# A nanobody against the methionine-rich face of an acyl carrier protein

A methionine sits in the middle of this binding site, on a helix, with another methionine about a turn away on either side. Beside them runs an acidic loop. The target is an acyl carrier protein from an unclassified Roseateles, and the binder is a nanobody.

Target sequence: MTETSSTLREILAEAMGINTSGFGAHTLLLGVVPELDSMSVMEVVMALEQRFEIDLADDELDASVFVSFGSLERYLLRRLQMGNKAALA

Starting nanobody: QVQLVESGGGLVQAGGSLRLSCTASGYTSDFLAMAWYRQAPGKERELVAAIGYDGRTKYADSVKGRFTISRDNTKNTVSLQMDSLKPEDTAVYYCNALRFDAEEQTLRIFWGQGTQVTVSS

The two are predicted to dock like this:
């Protein structure tokens, strides 16, 4: 279990007001978890920017990113890897 | 291209009121959610209030009962009525909006430039 995964569970728990300790790659989100609504999606996005220090304003987030915990985690890891590659270049 | 424009900030004495307004220019009303965030010097940006497309609202505990968020979808405007202001409310207030583009199936985030609110004791 990575720190990234743990931090993401905390973000989701805070935004949705629920227990996310059992969330894994298969956990479906958008359209399935009723607490993930328009306001909580906004809170998740803002928390991602703050906690991971990434700028999402230049990206169009594909709504499919929010289909599952796994898809959201993969998106986040991709963004963090892009920052590392830019720093090494 | 969507731009968010804030207005209504300024200097006010403690106990006073201000009304912030934010209008989305250059596009139509299809925002899923609109919100106000604030950032005081040396502090992290924090949520003040949010309002969803269905009209549900959410407030930070520190402003609940004193601030009221509302939106007018016909004018693409979100407002924040701030009553019983305290020096601790001093900050730059930012309008924020989340839009869903159904054709492209994408989410987009917009921020305003910020408006200063200063509450003097």
């Amino acid at each position: 279990m990575t720190e990234t995964s743990s931090t993401l569970r905390e973000i989701l728990a805070e935004a949705m007001g629920i227990n996310t300790s059992g969330f894994g790659a298969h956990t479906l989100l958008l359209g399935v978890v009723p607490e993930l609504d328009s306001m909580s999606v906004m809170e998740v996005v803002m928390a991602l920017e703050q906690r991971f220090e990434i700028d999402l304003a230049d990206d169009e987030l594909d709504a499919s990113v929010f289909v599952s915990f796994g898809s959201l985690e993969r998106y986040l890891l991709r963004r963090l890897q892009m920052g590392n590659k830019a720093a090494l270049a | 291209q969507v731009q968010l424009v804030e207005s209504g900030g300024g200097l006010v004495q403690a106990g006073g009121s201000l009304r912030l307004s934010c209008t989305a220019s250059g596009y139509t009303s299809d925002f899923l959610a609109m919100a106000w965030y604030r950032q005081a010097p040396g502090k992290e940006r924090e949520l003040v209030a949010a309002i969803g497309y269905d009209g549900r609202t959410k407030y930070a505990d520190s402003v609940k009962g004193r601030f009221t968020i509302s939106r007018d979808n016909t004018k693409n405007t979100v407002s924040l009525q701030m009553d019983s202001l305290k020096p601790e409310d001093t900050a730059v207030y930012y309008c924020n909006a989340l839009r869903f583009d159904a054709e492209e199936q994408t989410l987009r985030i917009f921020w305003g430039q910020g408006t200063q609110v200063t509450v003097s004791s």

That central methionine is the target's M42, flanked by M39 and M46. Numbering is sequential along each chain and follows no antibody scheme. Every structure and every effect on binding here is a computer prediction, with nothing measured.

All mutations are in the nanobody. Each variant is compared with the baseline, the best design so far, and its mutations carry forward only if it comes out ahead.

## CDR2 and CDR3 across the helix and loop

Q: Nanobody A50 grazes target M39, while R56 rests on that methionine and forms a salt bridge with target D37. What follows from A to V at position 50 and R to K at position 56?

A: The modelled interface deteriorates, and no reliable pose emerges. Lysine keeps the positive charge, so crowding by the branched valine is a plausible cause, though the mutations are not separated.

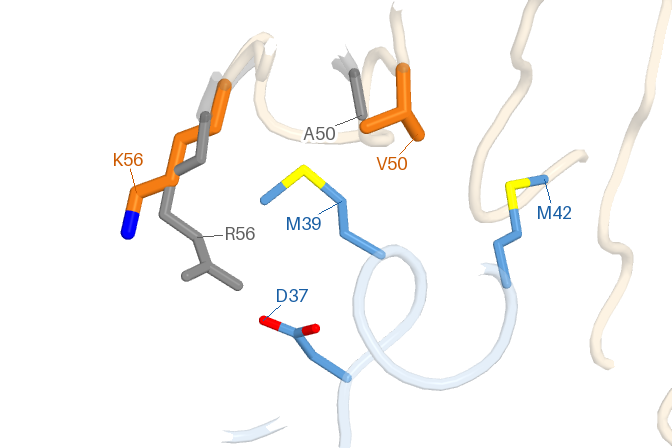
A to V at position 50 and R to K at position 56 near target D37, M39 and M42, with old side chains gray, new ones orange and target residues blue. Only one of the repeated predictions is pictured each time, with dashes for its possible hydrogen bonds; the text goes by what most predictions agree on, which may be fewer bonds.

Q: In CDR3, L107 packs against target F66 and makes a backbone hydrogen bond with target L61. How does L to Y at position 107 fare?

A: The calculation favors it, making this the new baseline. Tyrosine keeps both interactions and also reaches target V41 and A63, probably because its broad ring covers more of this hydrophobic patch. Elsewhere, nanobody L98 gains packing on target S38, while A33 and R108 loosen from target M42 and E60, respectively.

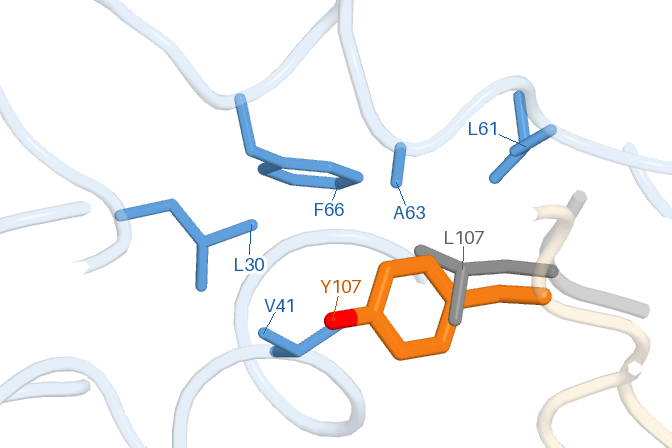
L to Y at position 107 among target V41, L61, A63 and F66.

Q: K58 pairs with target E43 and hydrogen-bonds to the backbone of target A15. L98 covers target S38, V41 and M42, and I109 lies on target V45 and M46. What about K to M at position 58, L to N at position 98 and I to F at position 109?

A: The combination is computed to be strongly unfavorable, leaving the pose uncertain. Methionine cannot form the salt bridge, and asparagine brings a polar group to a greasy surface. Any of the three mutations could contribute.

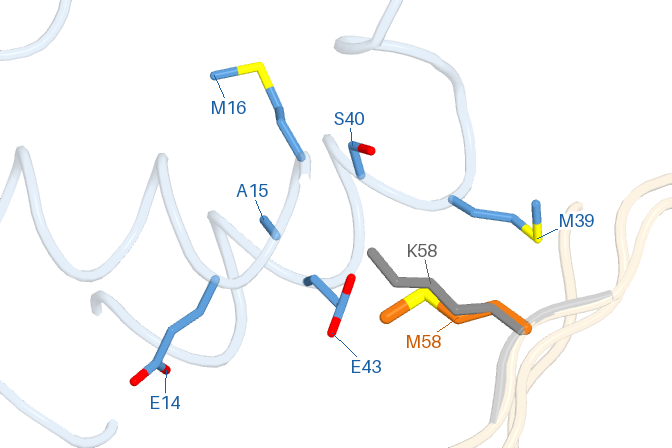
K to M at position 58 near target A15 and E43, with the variant laid onto the earlier pose.

Q: Y107 spans target V41, A63 and F66, and I109 contacts target V45 and M46. What happens with Y to D at position 107 and I to S at position 109?

A: The modelled interface deteriorates sharply, with no dependable placement of the nanobody. Both side chains become smaller and more polar, which probably sacrifices hydrophobic packing.

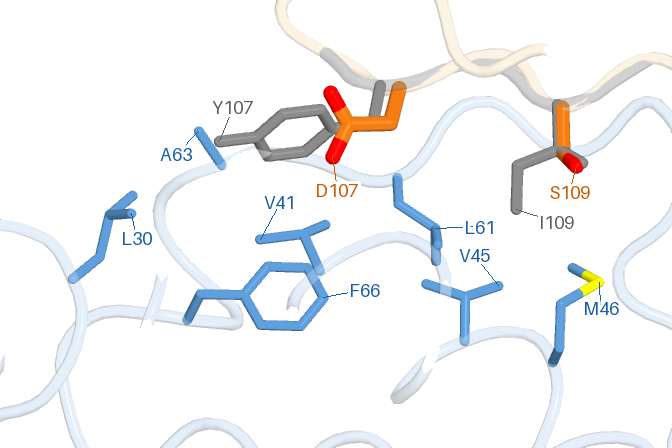
Y to D at position 107 and I to S at position 109 near target V41, V45, M46 and F66, laid onto the earlier pose.

Q: T106 lies along target E60, L61 and D62, while I109 meets the helix at target V45 and M46. How do T to P at position 106 and I to Y at position 109 compare?

A: The calculation disfavors the pair and settles on no clear pose. Proline may distort the CDR3 backbone, or tyrosine may fit poorly against the helix.

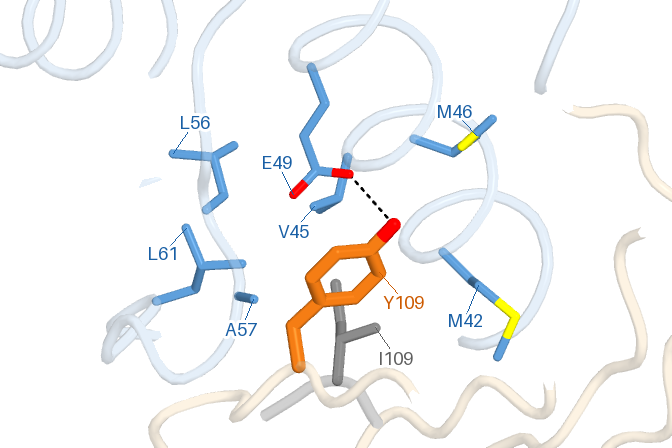
I to Y at position 109 near target M42, V45, M46 and L61.

## The rim around M39 and M42

Q: Nanobody A35 packs against target M42, and I51 only brushes target M39. What comes of A to G at position 35 and I to R at position 51?

A: The modelled interface is essentially unchanged, so the baseline stays. Glycine has no steady target contact, and arginine remains at the fringe of M39. The alanine's contact appears dispensable, at least in this pairing.

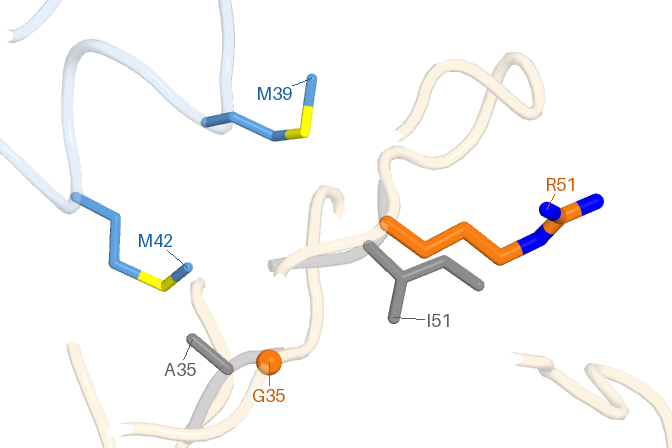
A to G at position 35 and I to R at position 51 beside target M39 and M42.

Q: In the current baseline, nanobody R56 and T57 both just skim target M39. What do R to W at position 56 and T to Q at position 57 do?

A: They are computed to be unfavorable, and the pose is unresolved. Tryptophan removes a positive charge near an acidic surface, which may matter, but such faint original contacts explain little.

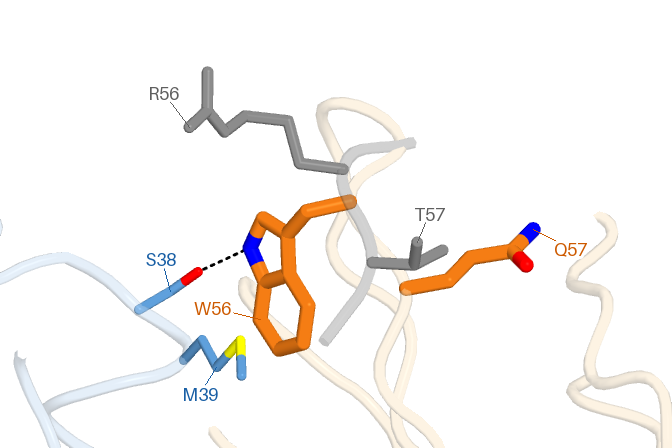
R to W at position 56 and T to Q at position 57 near target S38 and M39.

## CDR3 along the acidic loop, and CDR1 near S38

Q: L32 touches target S38, Y107 covers the target's F66 patch, and I109 rests on target V45 and M46. What about L to F at position 32, Y to N at position 107 and I to L at position 109?

A: This variant is heavily disfavored by the calculation and lacks a trustworthy pose. As with aspartate earlier, replacing the tyrosine ring with a small polar group is a likely cost, though neither variant isolates it.

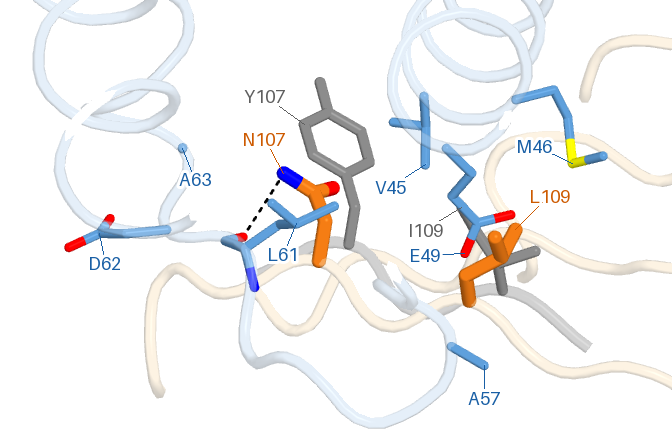
Y to N at position 107 and I to L at position 109 near target V45, M46, L61 and A63.

Q: Q105 makes a backbone hydrogen bond with target A63, and R108 hovers by target D58, D59 and E60. How does the design respond to Q to I at position 105 and R to D at position 108?

A: The modelled interface deteriorates, and the nanobody's position becomes uncertain. Isoleucine could in principle keep a backbone bond, so repulsion between the new aspartate and the acidic loop is the more obvious suspect.

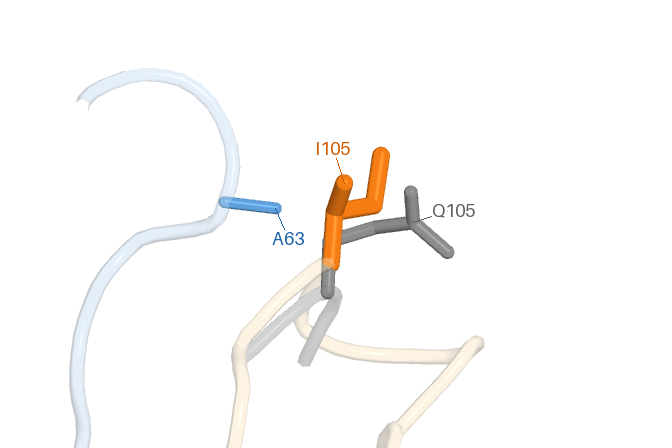
Q to I at position 105 beside target A63.

Q: T106 runs against target E60, L61 and D62. What does T to P at position 106 do alone?

A: It is computed to be highly unfavorable, with no convincing pose. Its neighbors, Q105 and Y107, both hydrogen-bond to the target through their backbones, and proline's rigid ring may disturb that alignment. The earlier proline variant lost less ground, so its tyrosine at 109 cannot be assumed harmful.

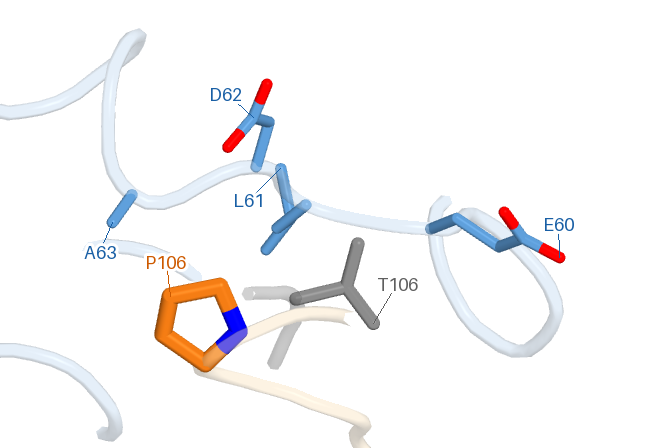
T to P at position 106 against target E60, L61, D62 and A63.

Q: R56 lightly contacts target M39, and T106 sits against target E60, L61 and D62. What results from R to F at position 56 and T to E at position 106?

A: The calculation strongly disfavors them and finds no reliable arrangement. Both mutations make the nanobody more negative against an acidic target, and glutamate near E60 and D62 probably adds direct repulsion.

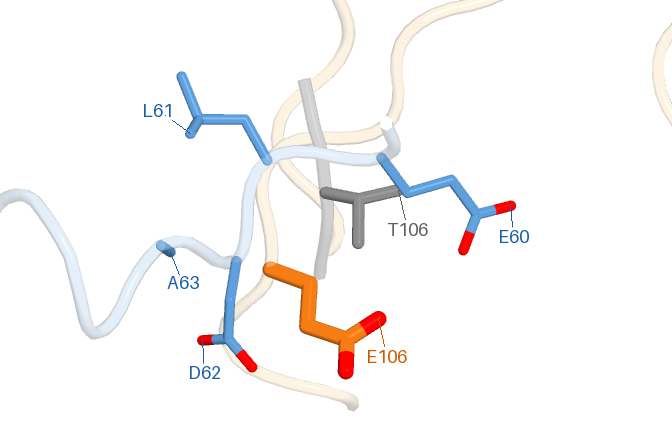
T to E at position 106 near target E60, L61 and D62.

Q: T28 has no steady target contact, L32 rests on target S38, and I109 on target V45 and M46. What about T to S at position 28, L to D at position 32 and I to T at position 109?

A: The modelled interface improves greatly, and all three mutations enter the baseline. S28 stays clear of the target, D32 only grazes S38, and T109 keeps V45 while giving up M46. Meanwhile, nanobody A33 regains packing on target M42, and R108 on target E60. Trimming side chains may let the surfaces settle together, but no single mutation can be credited.

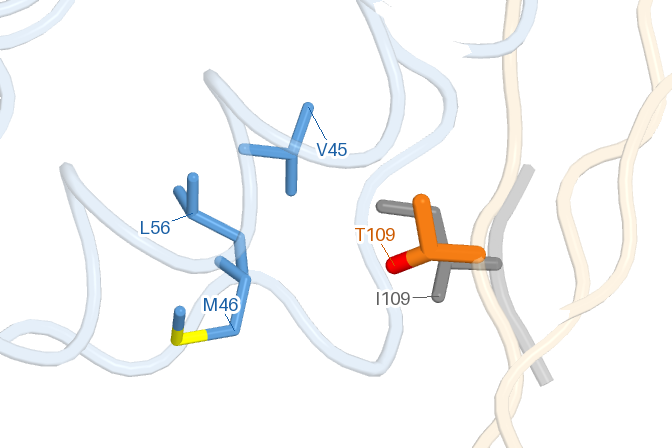
I to T at position 109 beside target V45 and M46.

## Facing S38 and the methionines

Q: G52 skims target M39, and N96 packs against target M42. What happens with G to L at position 52 and N to M at position 96?

A: A large deterioration of the modelled interface follows, without a well-defined pose. Both replacements suit methionine chemically, but they add bulk where there may be little room.

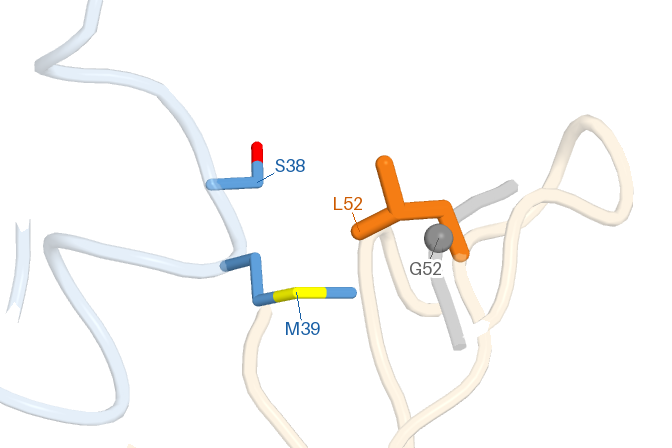
G to L at position 52 near target S38 and M39.

Q: Nanobody D32 is in slight contact with target S38, A50 with target M39 and M42, and I51 with M39. How do D to W at position 32, A to G at position 50 and I to L at position 51 fare?

A: Together they are computed to be unfavorable. W32 packs on S38, and nanobody Y53 gains a backbone hydrogen bond to it, while G50 and L51 merely brush M39. However, nanobody L98 loses its packing on S38, and A33 on M39. The bulky tryptophan may gain its contact at its neighbors' expense.

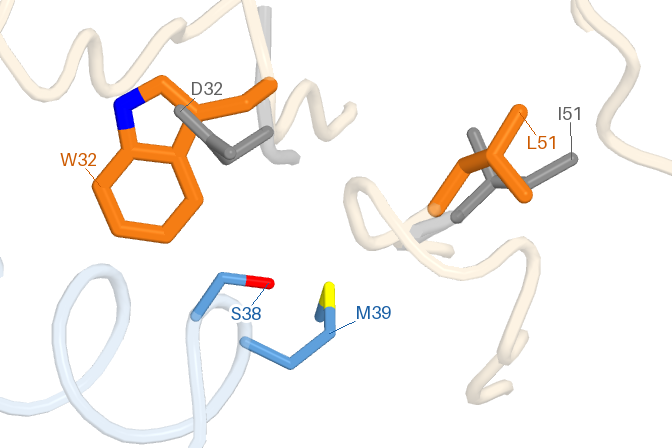
D to W at position 32 and I to L at position 51 near target S38 and M39.

## The charged edges and the helix face

Q: R56 now pairs with target D37 and rests on target M39, while E104 has no steady partner. What follows from R to K at position 56 and E to R at position 104?

A: The pair is favored by the calculation and becomes the baseline. K56 preserves the arginine's contacts, and R104 forms a salt bridge with target E60. Reversing the charge beside the acidic loop is the likely benefit.

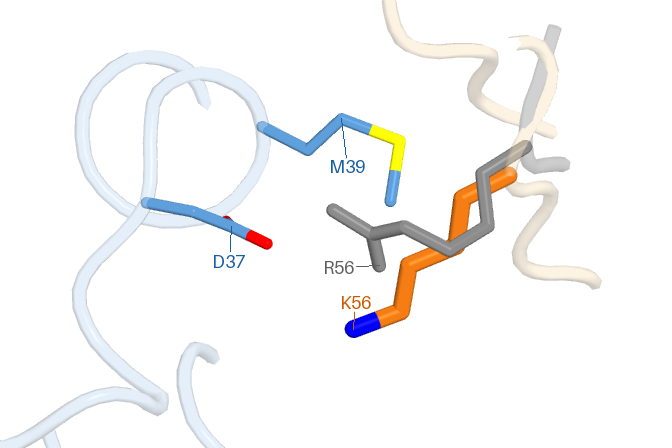
R to K at position 56 beside target D37 and M39.

Q: Nanobody T57 makes no steady contact, K58 reaches target E43 and the backbone of target E14 and A15, and T109 touches target V45. What about T to D at position 57, K to R at position 58 and T to E at position 109?

A: The modelled interface deteriorates markedly. D57 finds no partner, and R58 keeps E43 and A15 but loses E14. E109 still touches V45 but sits close to target E49, a repulsion that may contribute to the loss.

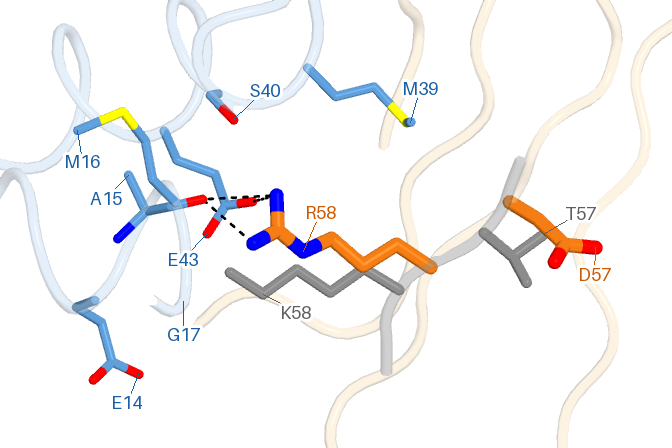
T to D at position 57 and K to R at position 58 near target E14, A15 and E43.

Q: K56 forms a salt bridge with target D37 and lies on target M39. What does K to R at position 56 do by itself?

A: The calculation is about indifferent, and lysine stays. Arginine makes the same contacts, so either positive side chain seems to serve. This points to R104 as the source of the earlier gain and, more tentatively, to valine at 50 as the first variant's problem.

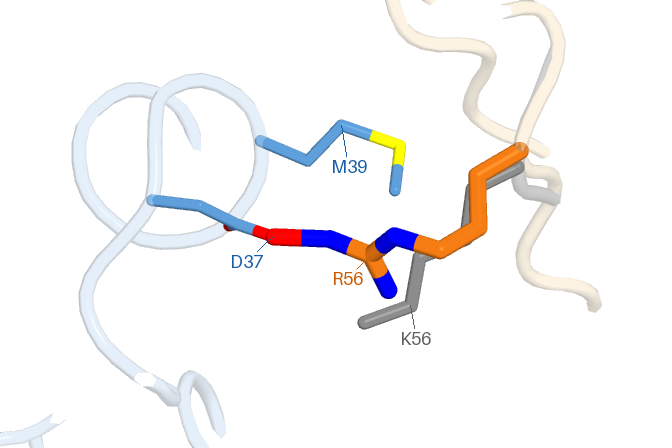
K to R at position 56 beside target D37 and M39.

Q: A33 nestles among target S38, M39 and M42. How does A to K at position 33 fare?

A: This single mutation is strongly disfavored by the calculation, and the pose becomes unreliable. A long, charged side chain probably cannot fit a snug, largely nonpolar space.

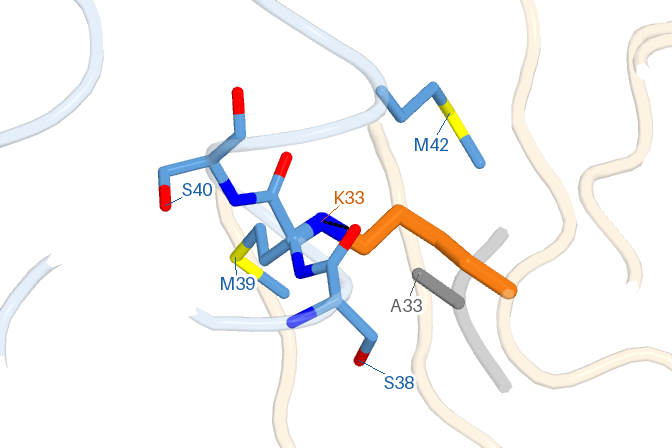
A to K at position 33 among target S38, M39 and M42.

Q: T109 rests on target V45. What is the effect of T to M at position 109?

A: It is computed to be very unfavorable, even though methionine keeps V45 and adds packing on target M42. The contacts alone do not explain the loss; the longer side chain may interfere with how the surfaces seat.

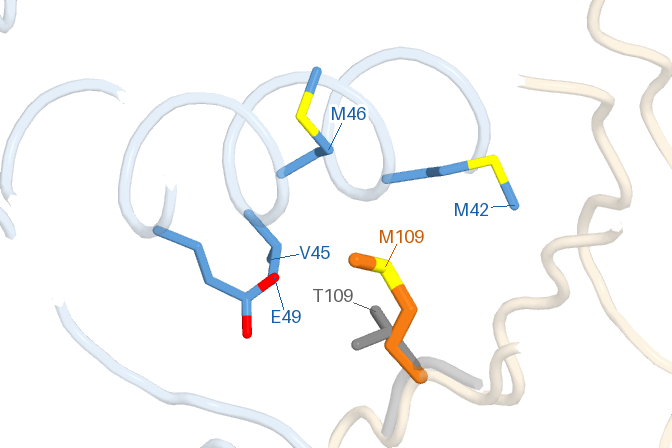
T to M at position 109 near target M42, V45 and M46.

## The whole interface

The best design overall carries S28, D32, K56, R104, Y107 and T109. Its modelled interface is confidently placed and greatly improved over the start.

Final nanobody: QVQLVESGGGLVQAGGSLRLSCTASGYSSDFDAMAWYRQAPGKERELVAAIGYDGKTKYADSVKGRFTISRDNTKNTVSLQMDSLKPEDTAVYYCNALRFDAERQTYRTFWGQGTQVTVSS

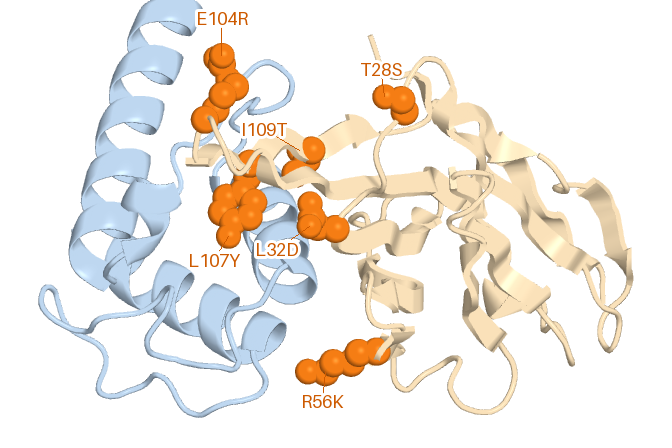
The final complex, with the target pale blue, the nanobody pale orange and side chains that differ from the start as orange spheres.

At the center, the predictions favor a compact surface against the target's methionines. Nanobody A33, N96 and L98 meet target M42, A50 meets M39, and framework Y37, R45 and W111 cover M46. Position 33 prefers alanine to lysine, and variants adding bulk at 32, 50, 52 or 96 lose ground, though always alongside other mutations.

In CDR3, they favor backbone hydrogen bonds from Q105 and Y107 to target A63 and L61, with threonine kept at 106. The tyrosine ring suits the target's V41, A63 and F66 patch, while short, uncharged threonine suits position 109 against target V45.

At the edges, they favor positive charge: lysine or arginine at 56 for target D37, K58 for target E43, and R104 and R108 near target E60. The predictions argue against proline at 106, methionine at 109, small polar residues at 107, and acidic side chains facing the target's acidic loop or E49.